Designing a small binder for a peroxiredoxin

How does a small helical protein cover a surface that is oily in some places and charged in others? Nonpolar groups favor being hidden from water, while charged groups give up water at a cost unless they meet a partner. Our target, a thioredoxin-dependent peroxiredoxin from Bryobacterales, presents both kinds. Nobody has measured binding here, and every structure and outcome comes from computation.

The target sequence: MFWFLQKPLPVGTSAPPFIAPDEEGSVFVLNLNRNKYVILVFYPADDTALCTKQLCEMRDGWDRIRAKGAIVVGVNPAPADSHKAFKSKHNYPFPLLVDNAKRIAKLYNCGGLIVNRTVYVIGKDGKILYARRGKPNLDEILAAIPE

The starting binder, our first running best: SPYRKNYTERQPDDALADVDWTPESEKLLKKSLKAAQKQLKKTKDENDREDLKFSIAAIENRLEKMAQ

In the starting model, the binder's third helix lies against the target's Phe2, Phe4 and Leu113. Its fourth helix reaches the target's Trp3, Leu50 and Arg117, and its second meets Leu113 and Ile114. Every substitution is made in the binder.

1. With alanine in place of Arg10, how does the binder compare with the running best? It is predicted to bind comparably. Neither residue at this position in the second helix keeps a steady hold on the target, so shortening the side chain seems to cost nothing. Arg10 stays.

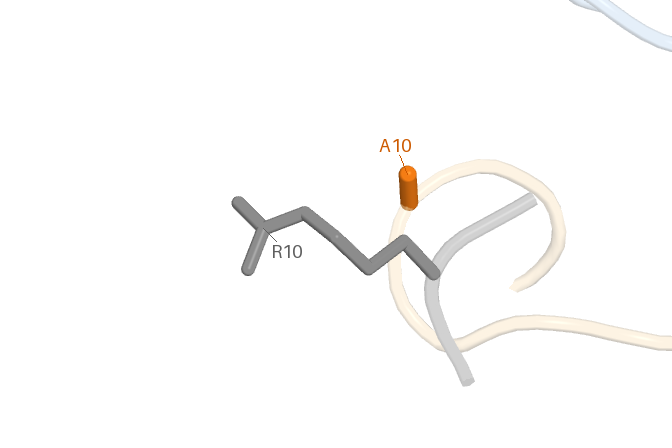
Alanine in place of Arg10, with the old binder laid onto the new pose, the old side chain gray and the new one orange; target residues, blue in the close-ups, are too distant to appear. The close-ups each come from a single predicted structure, whose polar contacts are dashed; the text goes by what most predictions agree on, which may be fewer bonds.

2. Is binding lower or higher with glutamine in place of Ser55? Far lower, by prediction. The serine, in the fourth helix, rests against the target's Trp3, whereas glutamine meets Ile114 instead. A longer polar side chain probably fits poorly between these nonpolar groups, and we keep the serine.

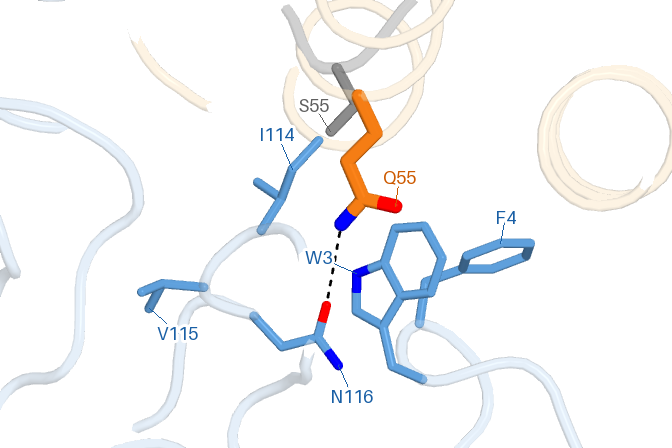
Glutamine in place of Ser55, with the target's Trp3, Phe4, Ile114, Val115 and Asn116.

3. Does isoleucine in place of Asp51 impair binding? Yes, predicted binding is severely impaired. From the fourth helix, the aspartate forms a salt bridge with the target's Arg117. With isoleucine, the complex can no longer be modelled reliably. A hydrocarbon side chain offers arginine neither charge nor hydrogen bonds, which plausibly explains the loss. Asp51 remains.

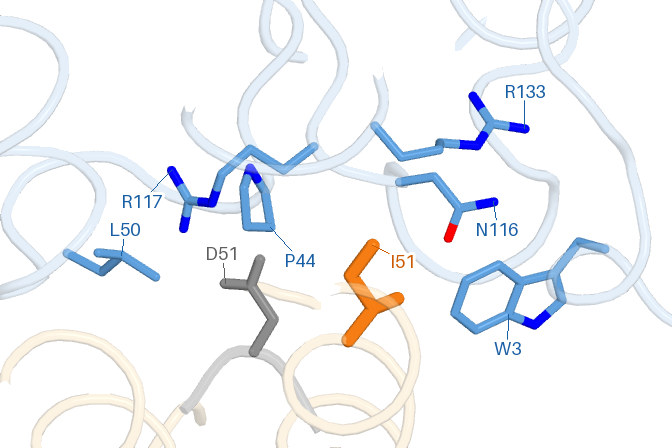
Isoleucine in place of Asp51, near the target's Pro44, Leu50 and Arg117.

4. Is the variant with methionine in place of Leu16 predicted to bind more strongly? Yes, it appears to. Both residues reach from the second helix to the target's Leu113 and Ile114. Nearby, the binder's Ala15 backbone gains a hydrogen bond and its Asp18 a salt bridge, both to the target's Lys102, while its Ile59 loses contact with Leu113. Flexible methionine may let this stretch settle closer. This variant becomes the running best.

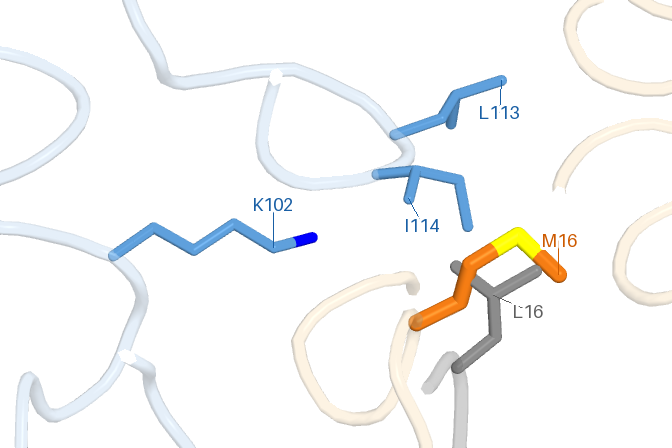
Methionine in place of Leu16, with the target's Lys102, Leu113 and Ile114.

5. Would leucine in place of Ala36 mature affinity? No, computed affinity stays flat. Alanine, in the third helix, only grazes the target's Phe4, while leucine lies against both Trp3 and Phe4. But other contacts are traded: the binder's Ser32 gains Trp3, for instance, as its Leu52 loses Phe4 and its Ser55 loses Trp3. Gains and losses may cancel, and the running best is unchanged.

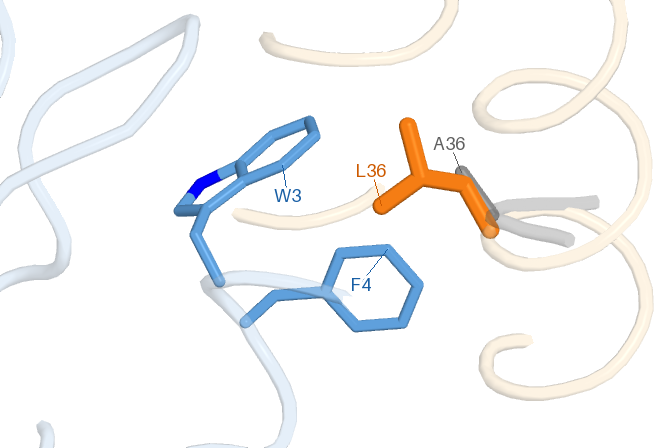
Leucine in place of Ala36, beside the target's Trp3 and Phe4.

6. How does the binder compare when it has both tyrosine in place of Asp14 and leucine in place of Ala36? It is predicted to bind better. Asp14, in the second helix, has no lasting partner. Tyrosine spreads over the target's Ala45, Pro77, Ala78 and Pro79 and hydrogen-bonds to the backbone of Asp46. Leucine meets the target's Phe4, and the binder's Asp18 gains a salt bridge to Lys106. Since leucine alone makes little difference, the ring on this nonpolar patch is the likelier cause, though it is not tested alone. Both substitutions are carried forward.

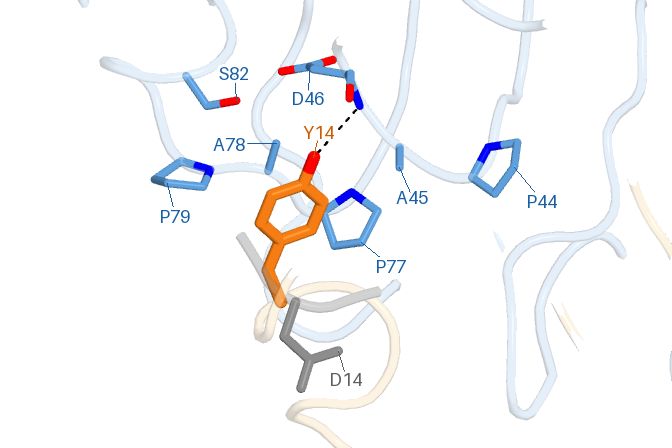
Tyrosine in place of Asp14, with the target's Ala45, Asp46, Pro77, Ala78 and Pro79.

7. Does binding go down or up with proline in place of Ser32? Down, in the model. Proline keeps the serine's contacts with the target's Phe2 and Trp3 and adds Leu113, so its contacts do not explain the drop. It lacks a backbone amide hydrogen, however, and may strain the third helix. Ser32 stays.

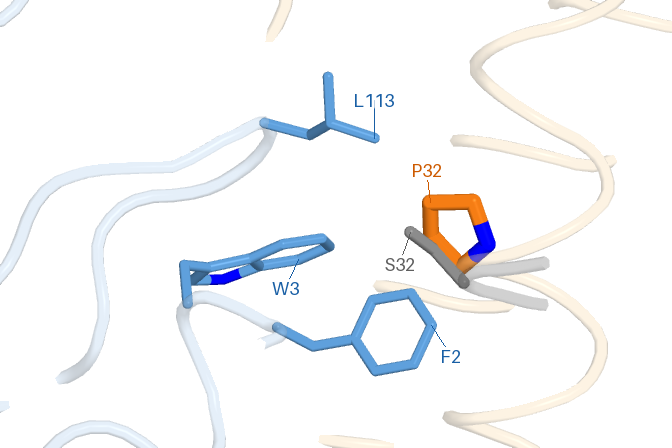
Proline in place of Ser32, with the target's Phe2, Trp3 and Leu113.

8. Do asparagine in place of Asp51 and aspartate in place of Ala58 together impair binding? Yes, the predicted loss is large. Both sit in the fourth helix. Asparagine hydrogen-bonds to the target's Arg117 but cannot form the salt bridge, and the new aspartate brings a charge against the target's Ile114, where alanine lay. The binder shifts, losing its hydrogen bonds from Tyr14 and Ala15. Either substitution could be responsible, and neither is kept.

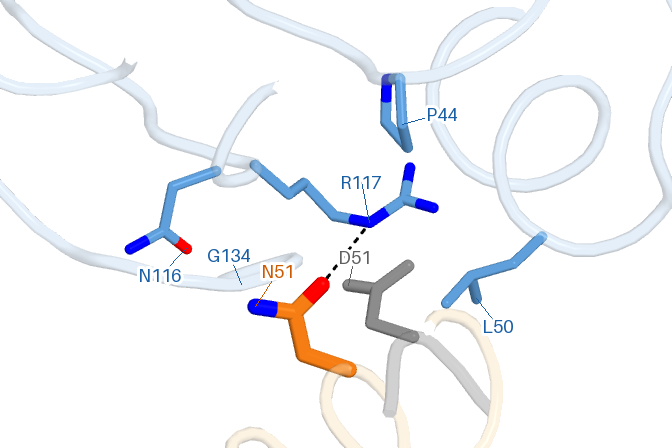
Asparagine in place of Asp51, near the target's Leu50, Arg117 and Gly134.

9. Is lysine in place of Leu36 expected to strengthen binding? No, binding appears much weaker. Leucine in the third helix covers the target's Phe4, but with lysine the binder finds no convincing placement. Because alanine and leucine are both tolerated, the likely trouble is a charge pressed into a nonpolar contact. Leu36 stays.

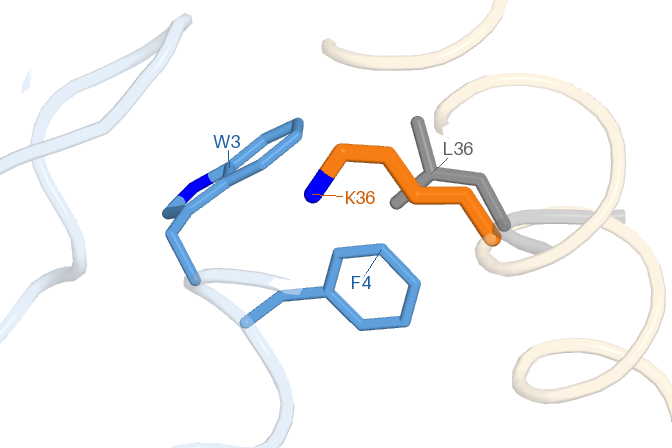
Lysine in place of Leu36, laid onto the earlier design's pose beside the target's Trp3 and Phe4.

10. Would glutamate in place of Asp18 count as affinity maturation? No, it erodes predicted affinity. This loop aspartate touches the target's Ala101 and pairs with both Lys102 and Lys106. Glutamate loses the Lys106 bridge, and the binder's Tyr14 slips from Ala45, Asp46 and Pro77. The charge is identical, so the extra length probably spoils the geometry. We keep Asp18.

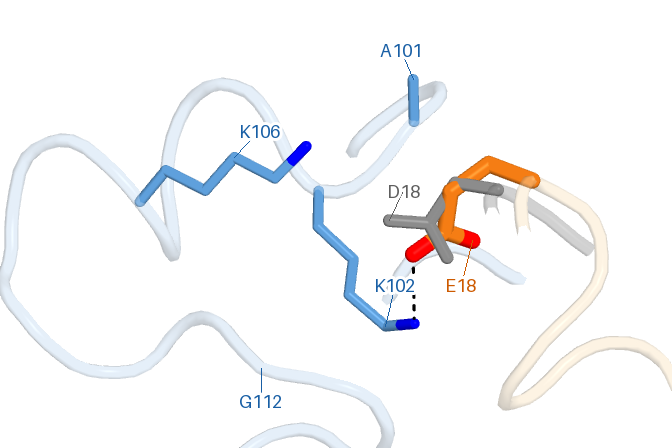
Glutamate in place of Asp18, with the target's Ala101, Lys102 and Lys106.

11. With lysine in place of Tyr14 and tyrosine in place of Asp51, how does the variant measure up to the running best? It is predicted to bind far worse. Lysine, in the second helix, only brushes the target where the ring had lain. The new tyrosine, in the fourth, gives up the target's Arg117 and hydrogen-bonds to Trp3 and the Ile114 backbone, and the whole binder moves. With the ring and the salt bridge lost together, we cannot divide the blame. Both substitutions are dropped.

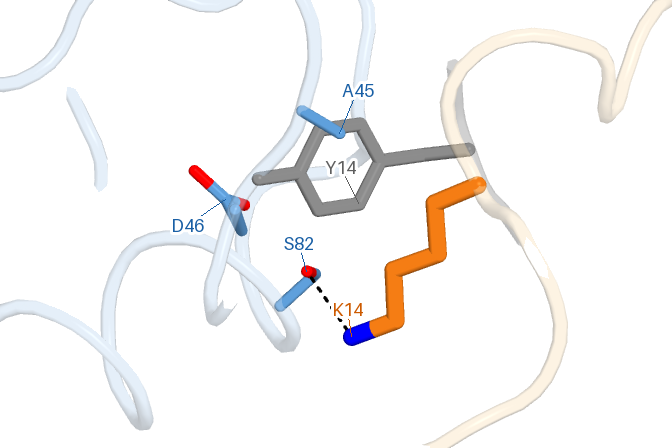
Lysine in place of Tyr14, with the old binder laid onto the new pose and the target's Ala45, Asp46 and Ser82.

12. Is binding lower or higher with valine in place of Ile59? Neither; it is computed to be essentially the same. This fourth-helix isoleucine only skims the target's Trp3 and Leu113, and valine still skims Leu113. There is apparently little to lose here, and Ile59 remains.

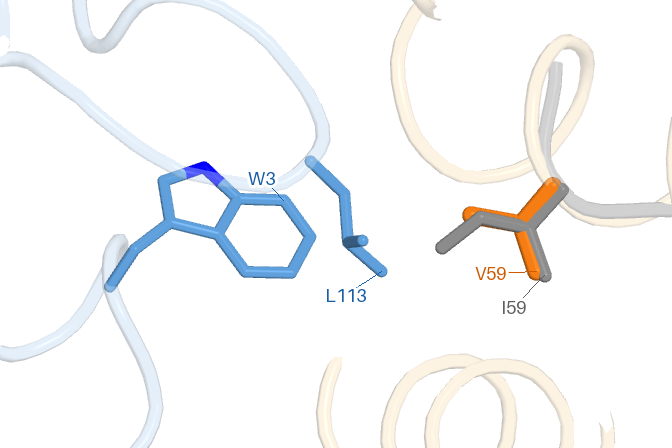
Valine in place of Ile59, near the target's Trp3 and Leu113.

13. Is binding harmed by glutamate in place of Ser32 together with methionine in place of Ala35? Yes, modelled binding suffers. In the third helix, glutamate keeps the target's Phe2 but trades Trp3 for Leu113, while methionine touches Phe2 and Phe4 just as alanine does. A charge among nonpolar groups or added bulk could be the cause. Neither substitution goes forward.

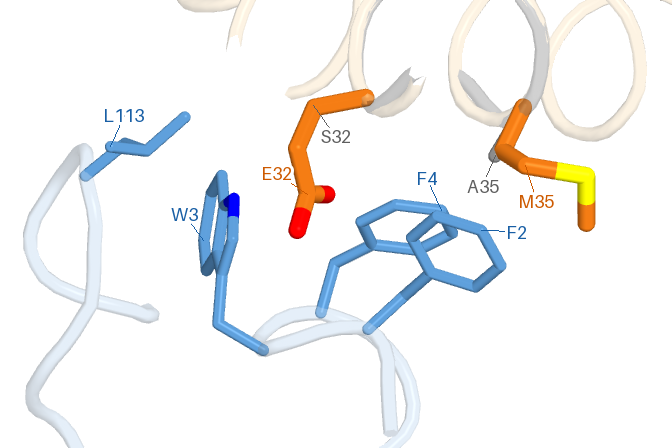
Glutamate in place of Ser32 and methionine in place of Ala35, with the target's Phe2, Trp3, Phe4 and Leu113.

14. Is the variant with methionine in place of Pro12 predicted to hold the target more tightly? Yes, it appears so. Proline, in the second helix, lightly touches the target's Ala45, and methionine has no steady contact at all. The changes lie in its neighbors: the binder's Arg10 forms a salt bridge with the target's Asp81, and its Gln11 reaches Thr48 and the Asp47 backbone, although Tyr14 loses Ala45, Asp46 and Pro77. Removing proline may free the backbone to rearrange. This is the new running best.

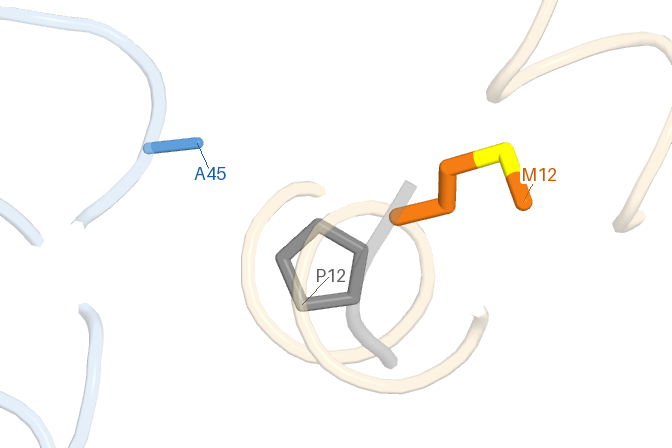
Methionine in place of Pro12, with the target's Ala45.

15. Would aspartate in place of Asn47 mature affinity? No, predicted affinity holds level. Both residues reach from the fourth helix to the target's Leu50, and aspartate adds salt bridges to Lys53 and Lys135. However, the binder's Arg10 loses Asp81, and charge pairs exposed to water often yield little. Asn47 stays.

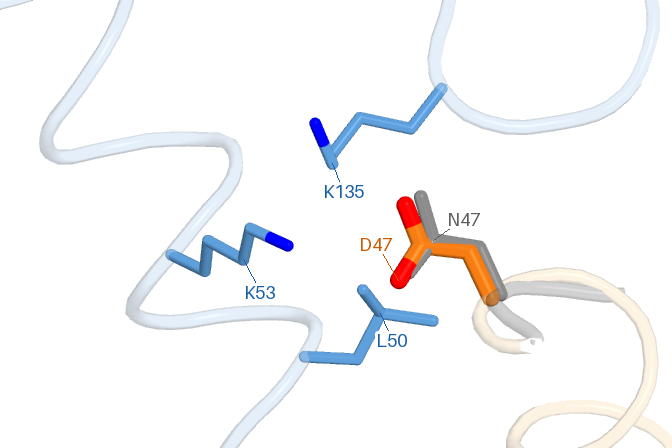
Aspartate in place of Asn47, with the target's Leu50, Lys53 and Lys135.

16. How does the binder fare with isoleucine in place of Leu36? It is expected to bind comparably. Isoleucine keeps the third helix against the target's Phe4 and adds Trp3, while some contacts elsewhere fade, including that of the binder's Ser55 with Ile114. Nonpolar character seems to matter more here than exact shape. We retain leucine.

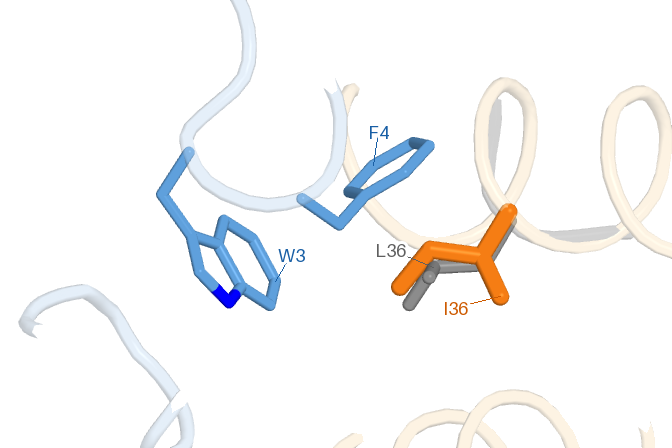
Isoleucine in place of Leu36, beside the target's Trp3 and Phe4.

17. Is binding lower or higher with threonine in place of Asp18 and leucine in place of Ala35? Lower, by prediction. In the loop, threonine offers only a hydrogen bond to the target's Lys102, where aspartate bridges Lys102 and Lys106. In the third helix, leucine meets the same Phe2 and Phe4 as alanine. Lost charge or crowding could each contribute, and neither substitution is kept.

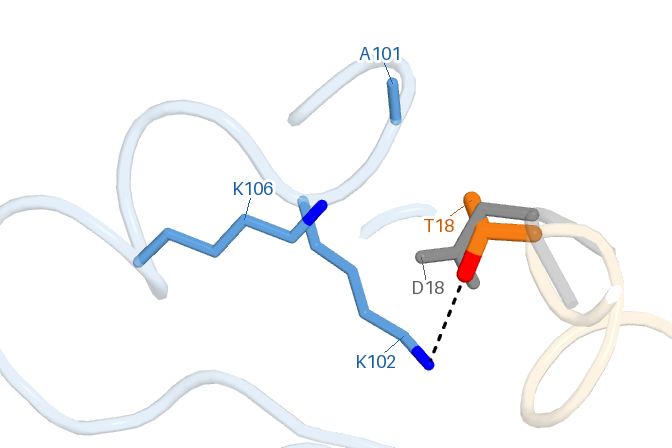
Threonine in place of Asp18, with the target's Ala101, Lys102 and Lys106.

The best design overall is variant 14, which carries Met12, Tyr14, Met16 and Leu36. It is predicted to bind far better than the starting binder, and its interface is modelled with confidence.

Its sequence: SPYRKNYTERQMDYAMADVDWTPESEKLLKKSLKALQKQLKKTKDENDREDLKFSIAAIENRLEKMAQ

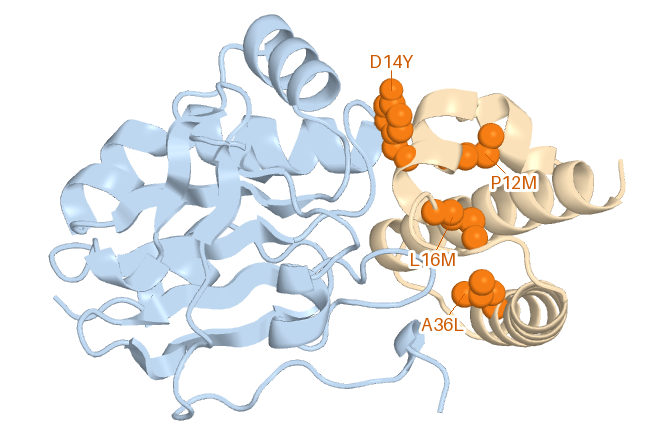
The final complex, with the target pale blue, the binder pale orange and the side chains that differ from the start as orange spheres.

So what does this target want? The predictions favor an acid at binder position 51, facing the target's Arg117, and a short acid at 18, facing Lys102 and Lys106. They favor nonpolar cover between these charges: methionine at binder position 16 against Ile114, a nonpolar residue at 36 against Phe4, and probably tyrosine at 14 over Ala78 and Pro79. The binder's Leu28, Leu29 and Phe54 add further cover but are never varied.

The predictions also favor serine at binder positions 32 and 55, and methionine over proline at 12, where the benefit seems indirect. Positions 47 and 59 tolerate the modest substitutions tried. They argue against lysine at 36, glutamine at 55, proline at 32, and removing or lengthening the acids as these variants do. Bulk at 35 and charge at 32 or 58 are suspect too, though each appears only alongside another substitution.